User: Which surface does this minibinder cover? The target is a CMP/dCMP-type deaminase domain-containing protein from Corynebacterium.

Target sequence: MTMNPNFLHRAVELSRRGMEAGQGGPFGAVIARGDRIIAEAYNTVLATKDPTNHAEIVAIRSAARVLGTVDLTGCELYVNAQPCPMCAGAVYWARLERVYFANTAAESARIGFDDVRIDTELNRNPQDRGIPFEHVPDRRAREVFDDWLRMEGRVEY

Starting binder: MEDLLLTKEEALELMKAQLDDQLGEDGENYTPERLEQVKEMARNIYKDYLTDEEFEEFFEEFEKERQ

The predicted pose of the binder on its target:
Amino acid sequence: MTMNPNFLHRAVELSRRGMEAGQGGPFGAVIARGDRIIAEAYNTVLATKDPTNHAEIVAIRSAARVLGTVDLTGCELYVNAQPCPMCAGAVYWARLERVYFANTAAESARIGFDDVRIDTELNRNPQDRGIPFEHVPDRRAREVFDDWLRMEGRVEY
Amino acid sequence: MEDLLLTKEEALELMKAQLDDQLGEDGENYTPERLEQVKEMARNIYKDYLTDEEFEEFFEEFEKERQ
């Protein structure tokens, strides 16, 4: 598969539309499988009051519904800006095959979206982060995982 | 000159999936305010593929099915 410049241009156009409508920051996304678009989205964080409704997340959720699966193998993501750590993690969970992006994380940081700070924090040990992640062992939590391993018909993803 | 990236039928399919996601198929996120914001989003994204009349027809059917 080769990069389709029309899909990247579309993601840029969507980012402008969402920004100008006041629905979220200037971010847009397109998911395609080959030459077929299966999702078009922009950031709706402000409109929906959902801090996770980045363009990539909205696009991934929509694409999964269109294809009827959590597995987006064979699909590629086009975005006007480099995905933040949250969206990059979502890309891996969705099994997207490739990401094409235009603006860099540094350019996003320059306009007030500081993905670099989040990346830095996630590279620290959990308990040393600015938002501390504290490990609290619980036997009942481990038992649920053991039950998962024994569950017939479990669907791994 | 730009070719359309979606047919009308493809746009309707994608738009329905996106509305279902943002509002919940059983209406769990359905409030008048959320509905209007999500309809505005749909118009902004898909306006290249659908007429105003086609949007209204789709929204009427979508909302009727979720009553």

Model: It covers a stretch of target strand from Arg36 to Tyr42, nearby loops, and helices bearing Arg10, Arg17, Arg61 and Arg65. The binder meets this arginine-rich surface with two helices and adjoining loops. All structures and binding outcomes here are computed, not measured.

User: Say we engineer E10I+A17K+Y49L into the binder. Is the prediction a gain, a loss or no real change?

Model: A large loss, so the starting design remains the parent. In the parent, Glu10 grazes target Arg36, Ala17 rests against target Arg65, and Tyr49 touches target Arg10 and hydrogen-bonds to target Glu40. The candidate has no reliable pose. Lysine may be repelled by Arg65, and leucine cannot make that hydrogen bond, but the effects cannot be separated.

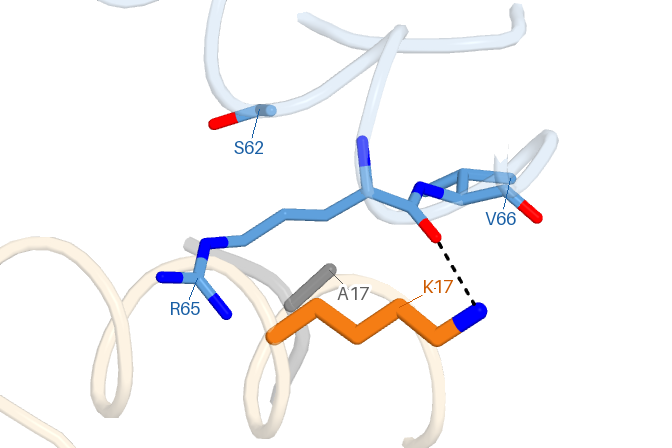
A17K near target Ser62, Arg65 and Val66, with the old side chain gray, the new one orange and target residues blue. Here and below, any dashes link polar atoms that lie close in one sampled model; the text goes by what most predictions agree on, which may be fewer bonds.

User: Does D21R sacrifice predicted binding strength?

Model: Yes, a great deal. Asp21, in the binder's first helix, lies against target Arg61 and Arg65 and forms a salt bridge with Arg61. With arginine, the model cannot place the binder confidently, probably because attraction has become repulsion.

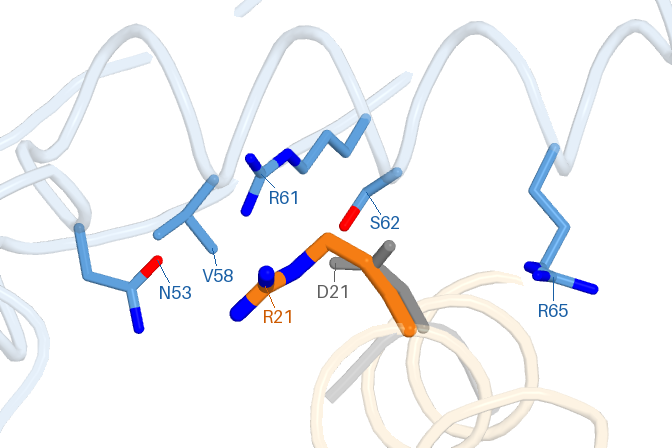
D21R with target Val58, Arg61 and Arg65.

User: Tell me whether N44H raises, lowers or preserves modelled binding.

Model: It lowers it sharply. Asn44, in the binder's second helix, lies against target Tyr42 and hydrogen-bonds to it, while its backbone bonds to target Arg17. Histidine keeps all this and also touches target Ala21, so the contacts leave the loss unexplained.

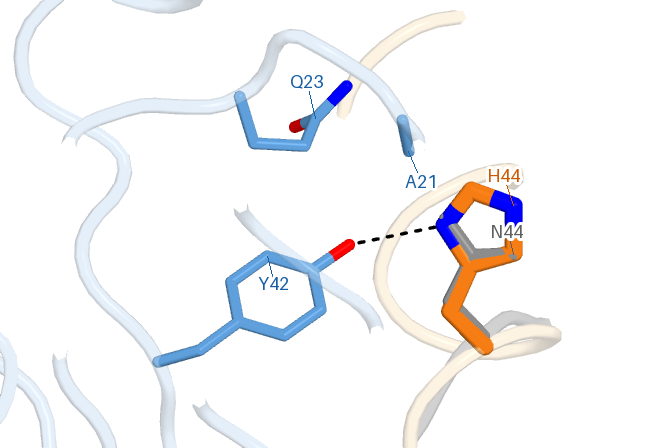
N44H with target Ala21, Gln23 and Tyr42.

User: What does Y46H do to the expected affinity?

Model: It falls a long way. Both side chains only skim target Glu40 from the second helix, and binder Asn44 even gains a hydrogen bond to the backbone of target Arg17. The tyrosine might support the binder's own fold, though the contacts cannot show that.

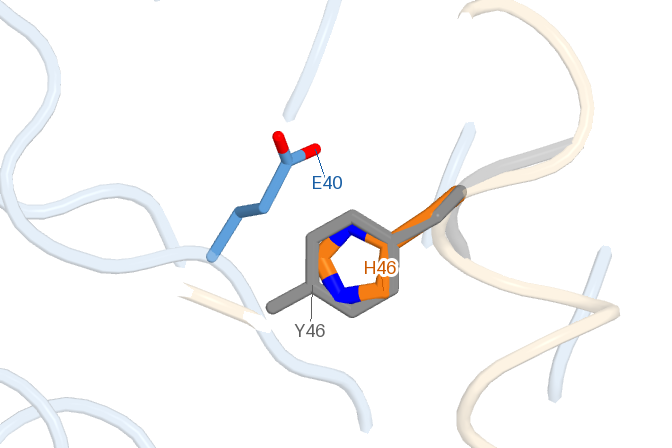
Y46H beside target Glu40.

User: Suppose we introduce D3K. Gain, loss or no real change?

Model: A predicted gain, and this candidate becomes the parent. Position 3 is in the binder's opening loop, where neither aspartate nor lysine keeps steady contact with the target, so no direct interaction accounts for it.

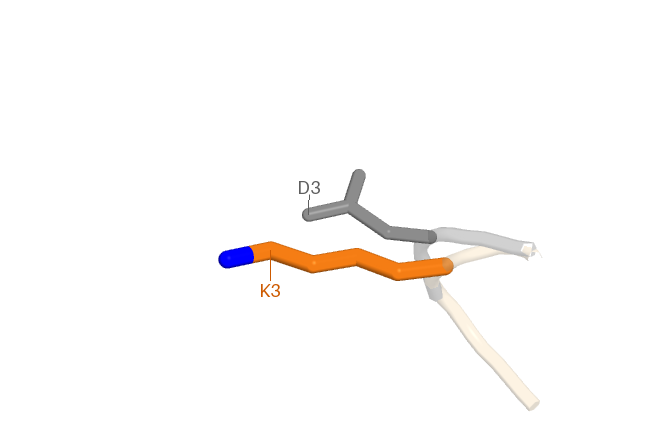
D3K, with no target residue near enough to draw.

User: Does L4N cost any binding strength?

Model: No, predicted strength is preserved. Neither leucine nor asparagine at this loop position engages the target steadily, which may be why a polar replacement is tolerated. The parent keeps Leu4.

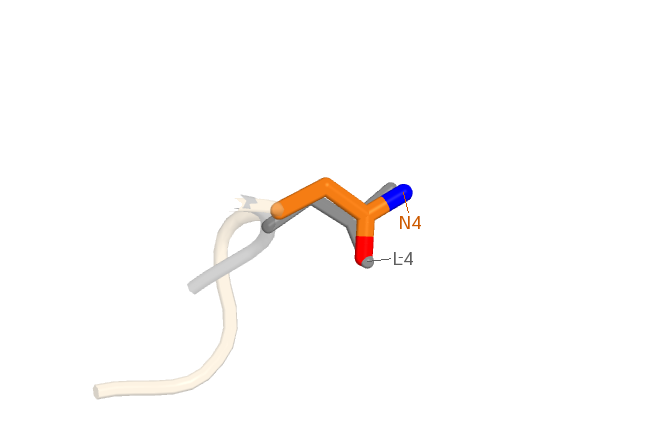
L4N, with no target residue within drawing range.

User: Does M1S raise, lower or preserve binding?

Model: It lowers computed binding, so Met1 stays. Neither residue makes lasting target contact at the binder's tip. Elsewhere, binder Gln18 leaves target Val58, binder Gln22 loses its hydrogen bond to target Asn53, and the backbone of binder Gln37 loses its bond to target Gln23. How the mutation reaches that far is unclear.

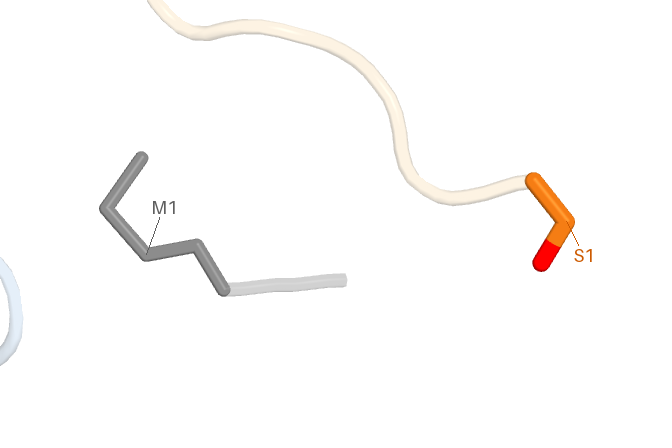
M1S, with the old binder laid onto the new pose and no target residue close enough to draw.

User: How does E13D+Q37M+Y49N affect affinity?

Model: Predicted affinity drops steeply, with no dependable pose. In the parent, Glu13 forms a salt bridge with target Arg36, Gln37 hydrogen-bonds to target Gln23, and Tyr49 bonds to target Glu40. Aspartate and asparagine have shorter reach, and methionine lacks glutamine's amide, so any of these could contribute.

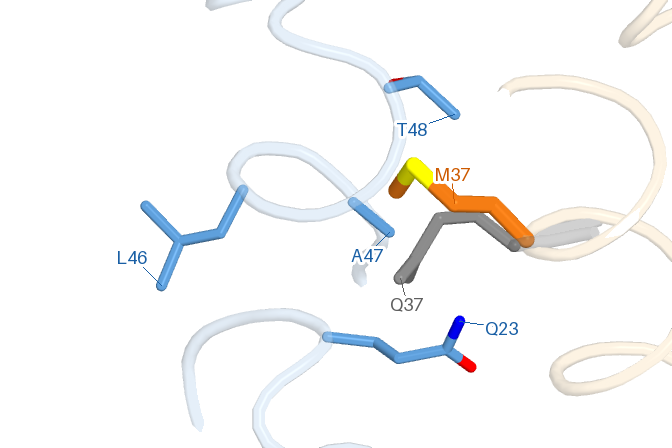
Q37M, laid onto the parent's pose, with target Gln23, Ala47 and Thr48.

User: Say we put in N44P. Do we gain, lose or see no real change?

Model: We lose heavily in the prediction. Proline still touches target Tyr42 and keeps the backbone bond to target Arg17, but cannot hydrogen-bond to Tyr42, and may strain the helix. Binder Leu14 and Met41 gain contacts, while binder Gln18, Gln22 and Arg34 lose some. Since histidine keeps the Tyr42 bond and also fares poorly, that bond is unlikely to be the whole explanation.

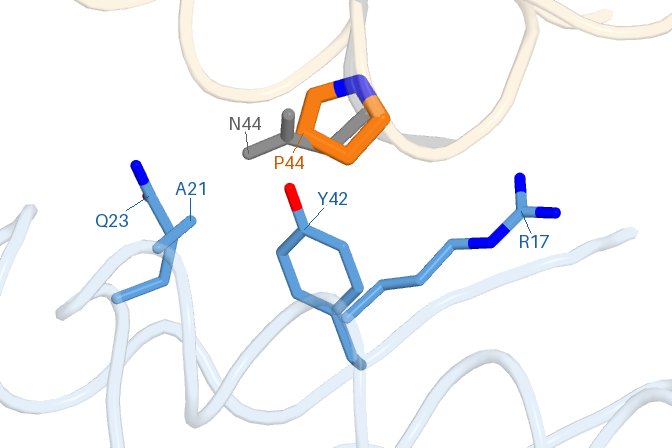
N44P with target Arg17, Ala21 and Tyr42.

User: Does Q18N+E40L+K47E give up binding strength?

Model: No, modelled strength stays about level, and the parent is retained. Binder position 18 trades contact with target Val58 for a hydrogen bond to target Ser62. The new Leu40 leans on target Gln23 as the glutamate did. Glu47 replaces a like-charge encounter with target Arg17 with a salt bridge, and binder Glu25 settles against target Arg65. These attractive-looking changes may be minor or offset by hidden costs.

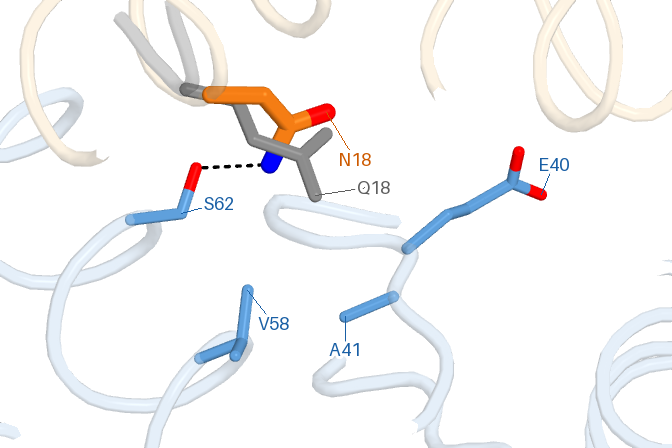
Q18N with target Glu40, Val58 and Ser62.

User: Indicate whether A17T raises, lowers or preserves binding.

Model: It greatly lowers predicted binding. Threonine keeps alanine's contact with target Arg65 and adds target Val66, while binder Gln18 loses target Val58. A branched side chain may crowd this spot where helix meets helix.

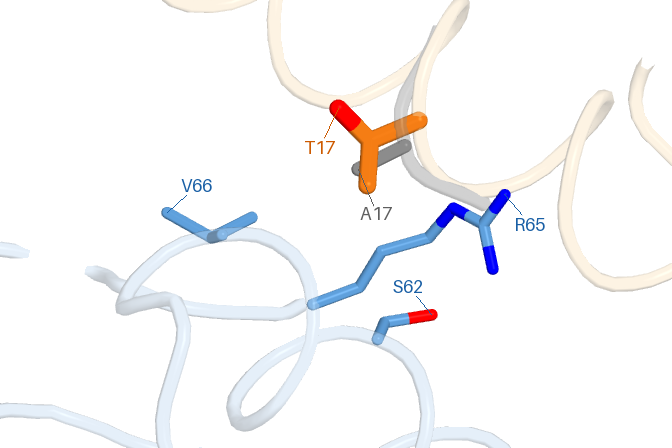
A17T with target Ser62, Arg65 and Val66.

User: What does A17R do to affinity?

Model: Expected affinity plunges, and no trustworthy pose emerges. A long, positive side chain replaces the methyl group facing target Arg65. Repulsion may contribute, but neutral threonine also does badly, so limited room is the likelier common cause.

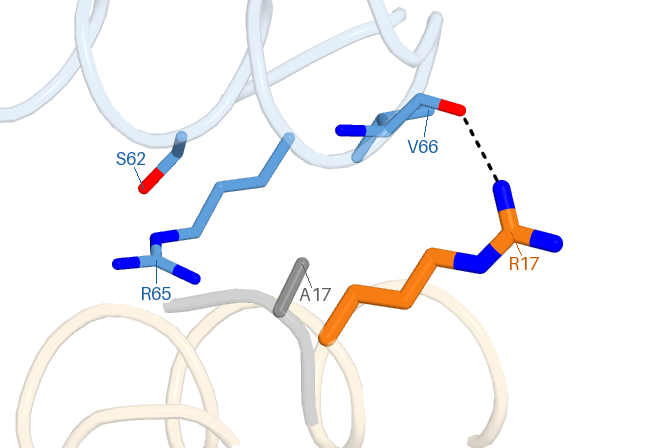
A17R beside target Ser62, Arg65 and Val66.

User: If we build in E13S+D20L+Q37E, is it a gain, a loss or no real change?

Model: A large computed loss. Binder Ser13 gives up the salt bridge to target Arg36. Leu20 touches target Arg65 as aspartate did, but without the complementary charge. Glu37 loses the hydrogen bonds to target Gln23 and only brushes target Ala47. Binder Glu25 gains contact with Arg65, while binder Gln18, Gln22 and Arg34 shed contacts. No single mutation can be blamed.

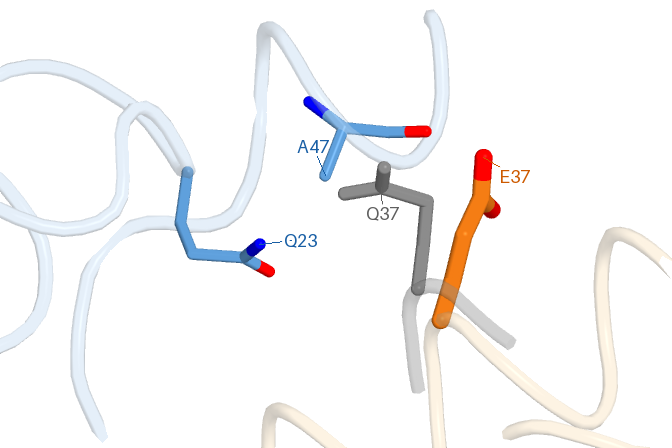
Q37E with target Gln23 and Ala47.

User: Is binding strength sacrificed with D20G+N44D+Y49Q?

Model: Yes, severely in the prediction, and the binder's placement is uncertain. In the parent, these positions meet target Arg65, Tyr42 and Glu40, respectively. Glycine removes a side chain and may loosen the first helix, aspartate loses asparagine's hydrogen-bond donor, and glutamine lacks tyrosine's ring. Their separate costs are unknown.

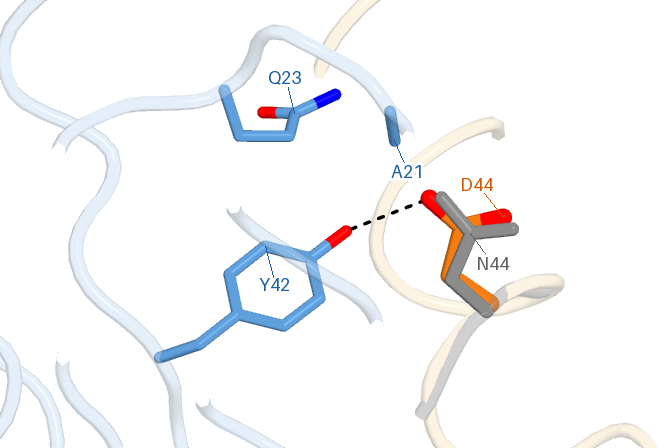
N44D with target Ala21, Gln23 and Tyr42.

User: Is binding raised, lowered or preserved by D20S?

Model: Modelled binding is much lower. Serine still touches target Arg65, but binder Gln18, Gln22 and Arg34 lose contacts with target Val58, Asn53 and Thr48, respectively. Negative charge near Arg65 may help seat the binder, which also fits the candidates carrying leucine or glycine here.

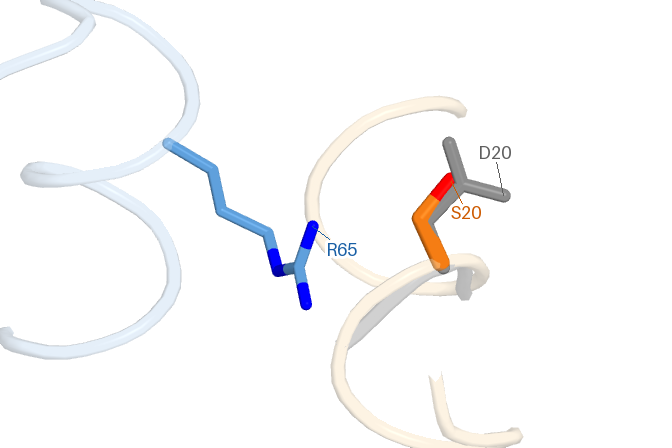
D20S beside target Arg65.

User: What happens to affinity with N44K?

Model: It is predicted to fall drastically, with no convincing pose. Lysine puts a long, positive chain where the binder's asparagine nestles against target Tyr42, near target Arg17. Together with the other replacements here, this suggests a site suited to a compact, neutral amide.

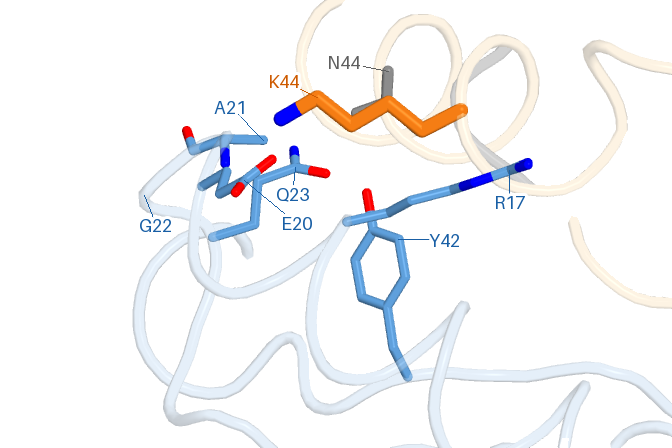
N44K, laid onto the parent's pose, with target Arg17, Ala21 and Tyr42.

User: Say we make Q22L+R34L+K47R. Gain, loss or no real change?

Model: A predicted gain, making this the new parent. Binder Leu22 gives up the hydrogen bond to target Asn53 and lightly touches it, along with target Thr48 and Arg61. Leu34 stays against Thr48 without arginine's bond to its backbone. Arg47, like lysine, sits by target Arg17 despite their shared charge.

Elsewhere, binder Glu10 gains a salt bridge to target Arg36, binder Gln18 trades target Val58 for a hydrogen bond to target Ser62, and binder Leu14 shifts from target Ile38 and Val66 to Ala39. Nonpolar contact around Thr48 may help, as may the altered fit, but no mutation is tested alone.

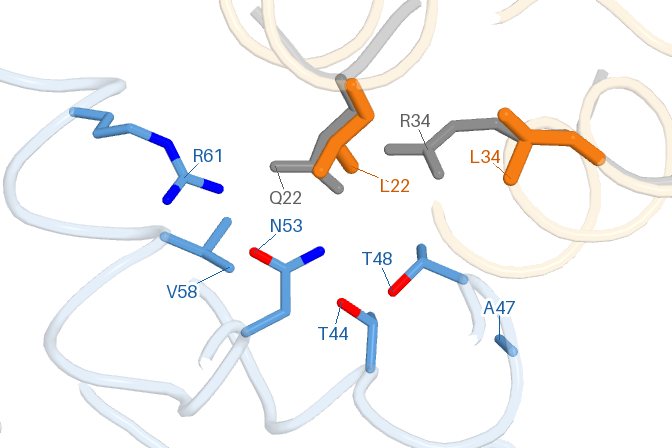
Q22L and R34L with target Thr48, Asn53 and Arg61.

User: Does E10K+Q18E+D48A sacrifice binding strength?

Model: Yes, the predicted loss is large, with no credible pose, so the parent stands. Binder Lys10 reverses the charge paired with target Arg36. Glu18 removes the amide donor from a residue that bonds to target Ser62 and the backbone of target Glu40. Ala48 cannot form aspartate's salt bridges with target Arg10 and Arg17. Each is a plausible cause.

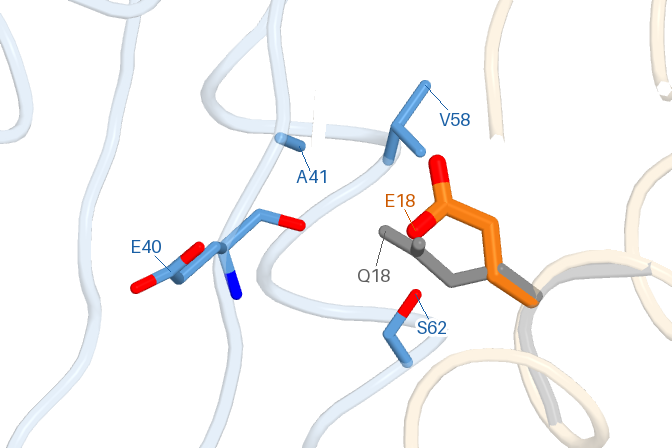
Q18E, laid onto the parent's pose, with target Glu40, Val58 and Ser62.

User: Which design comes out best, and what does this target want?

Model: The best carries D3K+Q22L+R34L+K47R. It is predicted to bind far better than the starting design, with a confidently modelled interface.

Final binder: MEKLLLTKEEALELMKAQLDDLLGEDGENYTPELLEQVKEMARNIYRDYLTDEEFEEFFEEFEKERQ

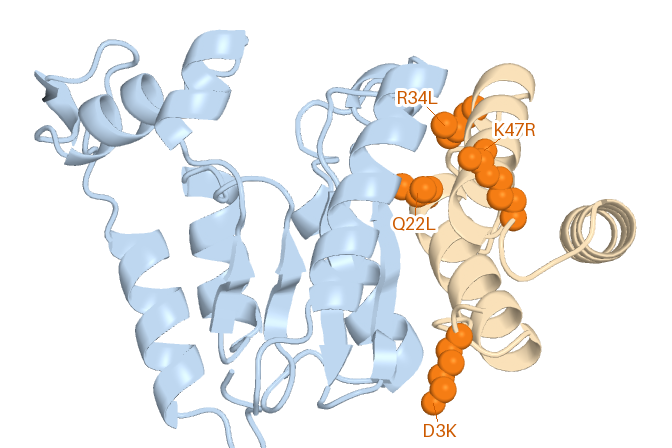
The whole final complex, with the target pale blue, the binder pale orange and side chains that differ from the start as orange spheres.

The predictions favor acidic binder residues facing the target's arginines: Glu10 at Arg36, Asp20, Asp21 and Glu25 around Arg61 and Arg65, and Asp48 at Arg10 and Arg17. Single mutations support this for Asp20 and Asp21. Position 47 is an exception, appearing to tolerate either charge.

They also favor keeping the binder's small Ala17, its compact Asn44 and its Tyr46. Binder Gln18, Gln37 and Tyr49 supply hydrogen bonds, though they are only changed in combination. Nonpolar contact comes from binder Leu5 and Leu6 on target Ile37, binder Leu14 on target Ala39, and binder Met41 and Ile45 on target Tyr42. The binder's Lys3 is favored, as are Leu22, Leu34 and Arg47 as a set.

The predictions argue against positive charge at binder position 21, extra bulk at 17, losing the acid at 20, and replacing Met1, Asn44 or Tyr46.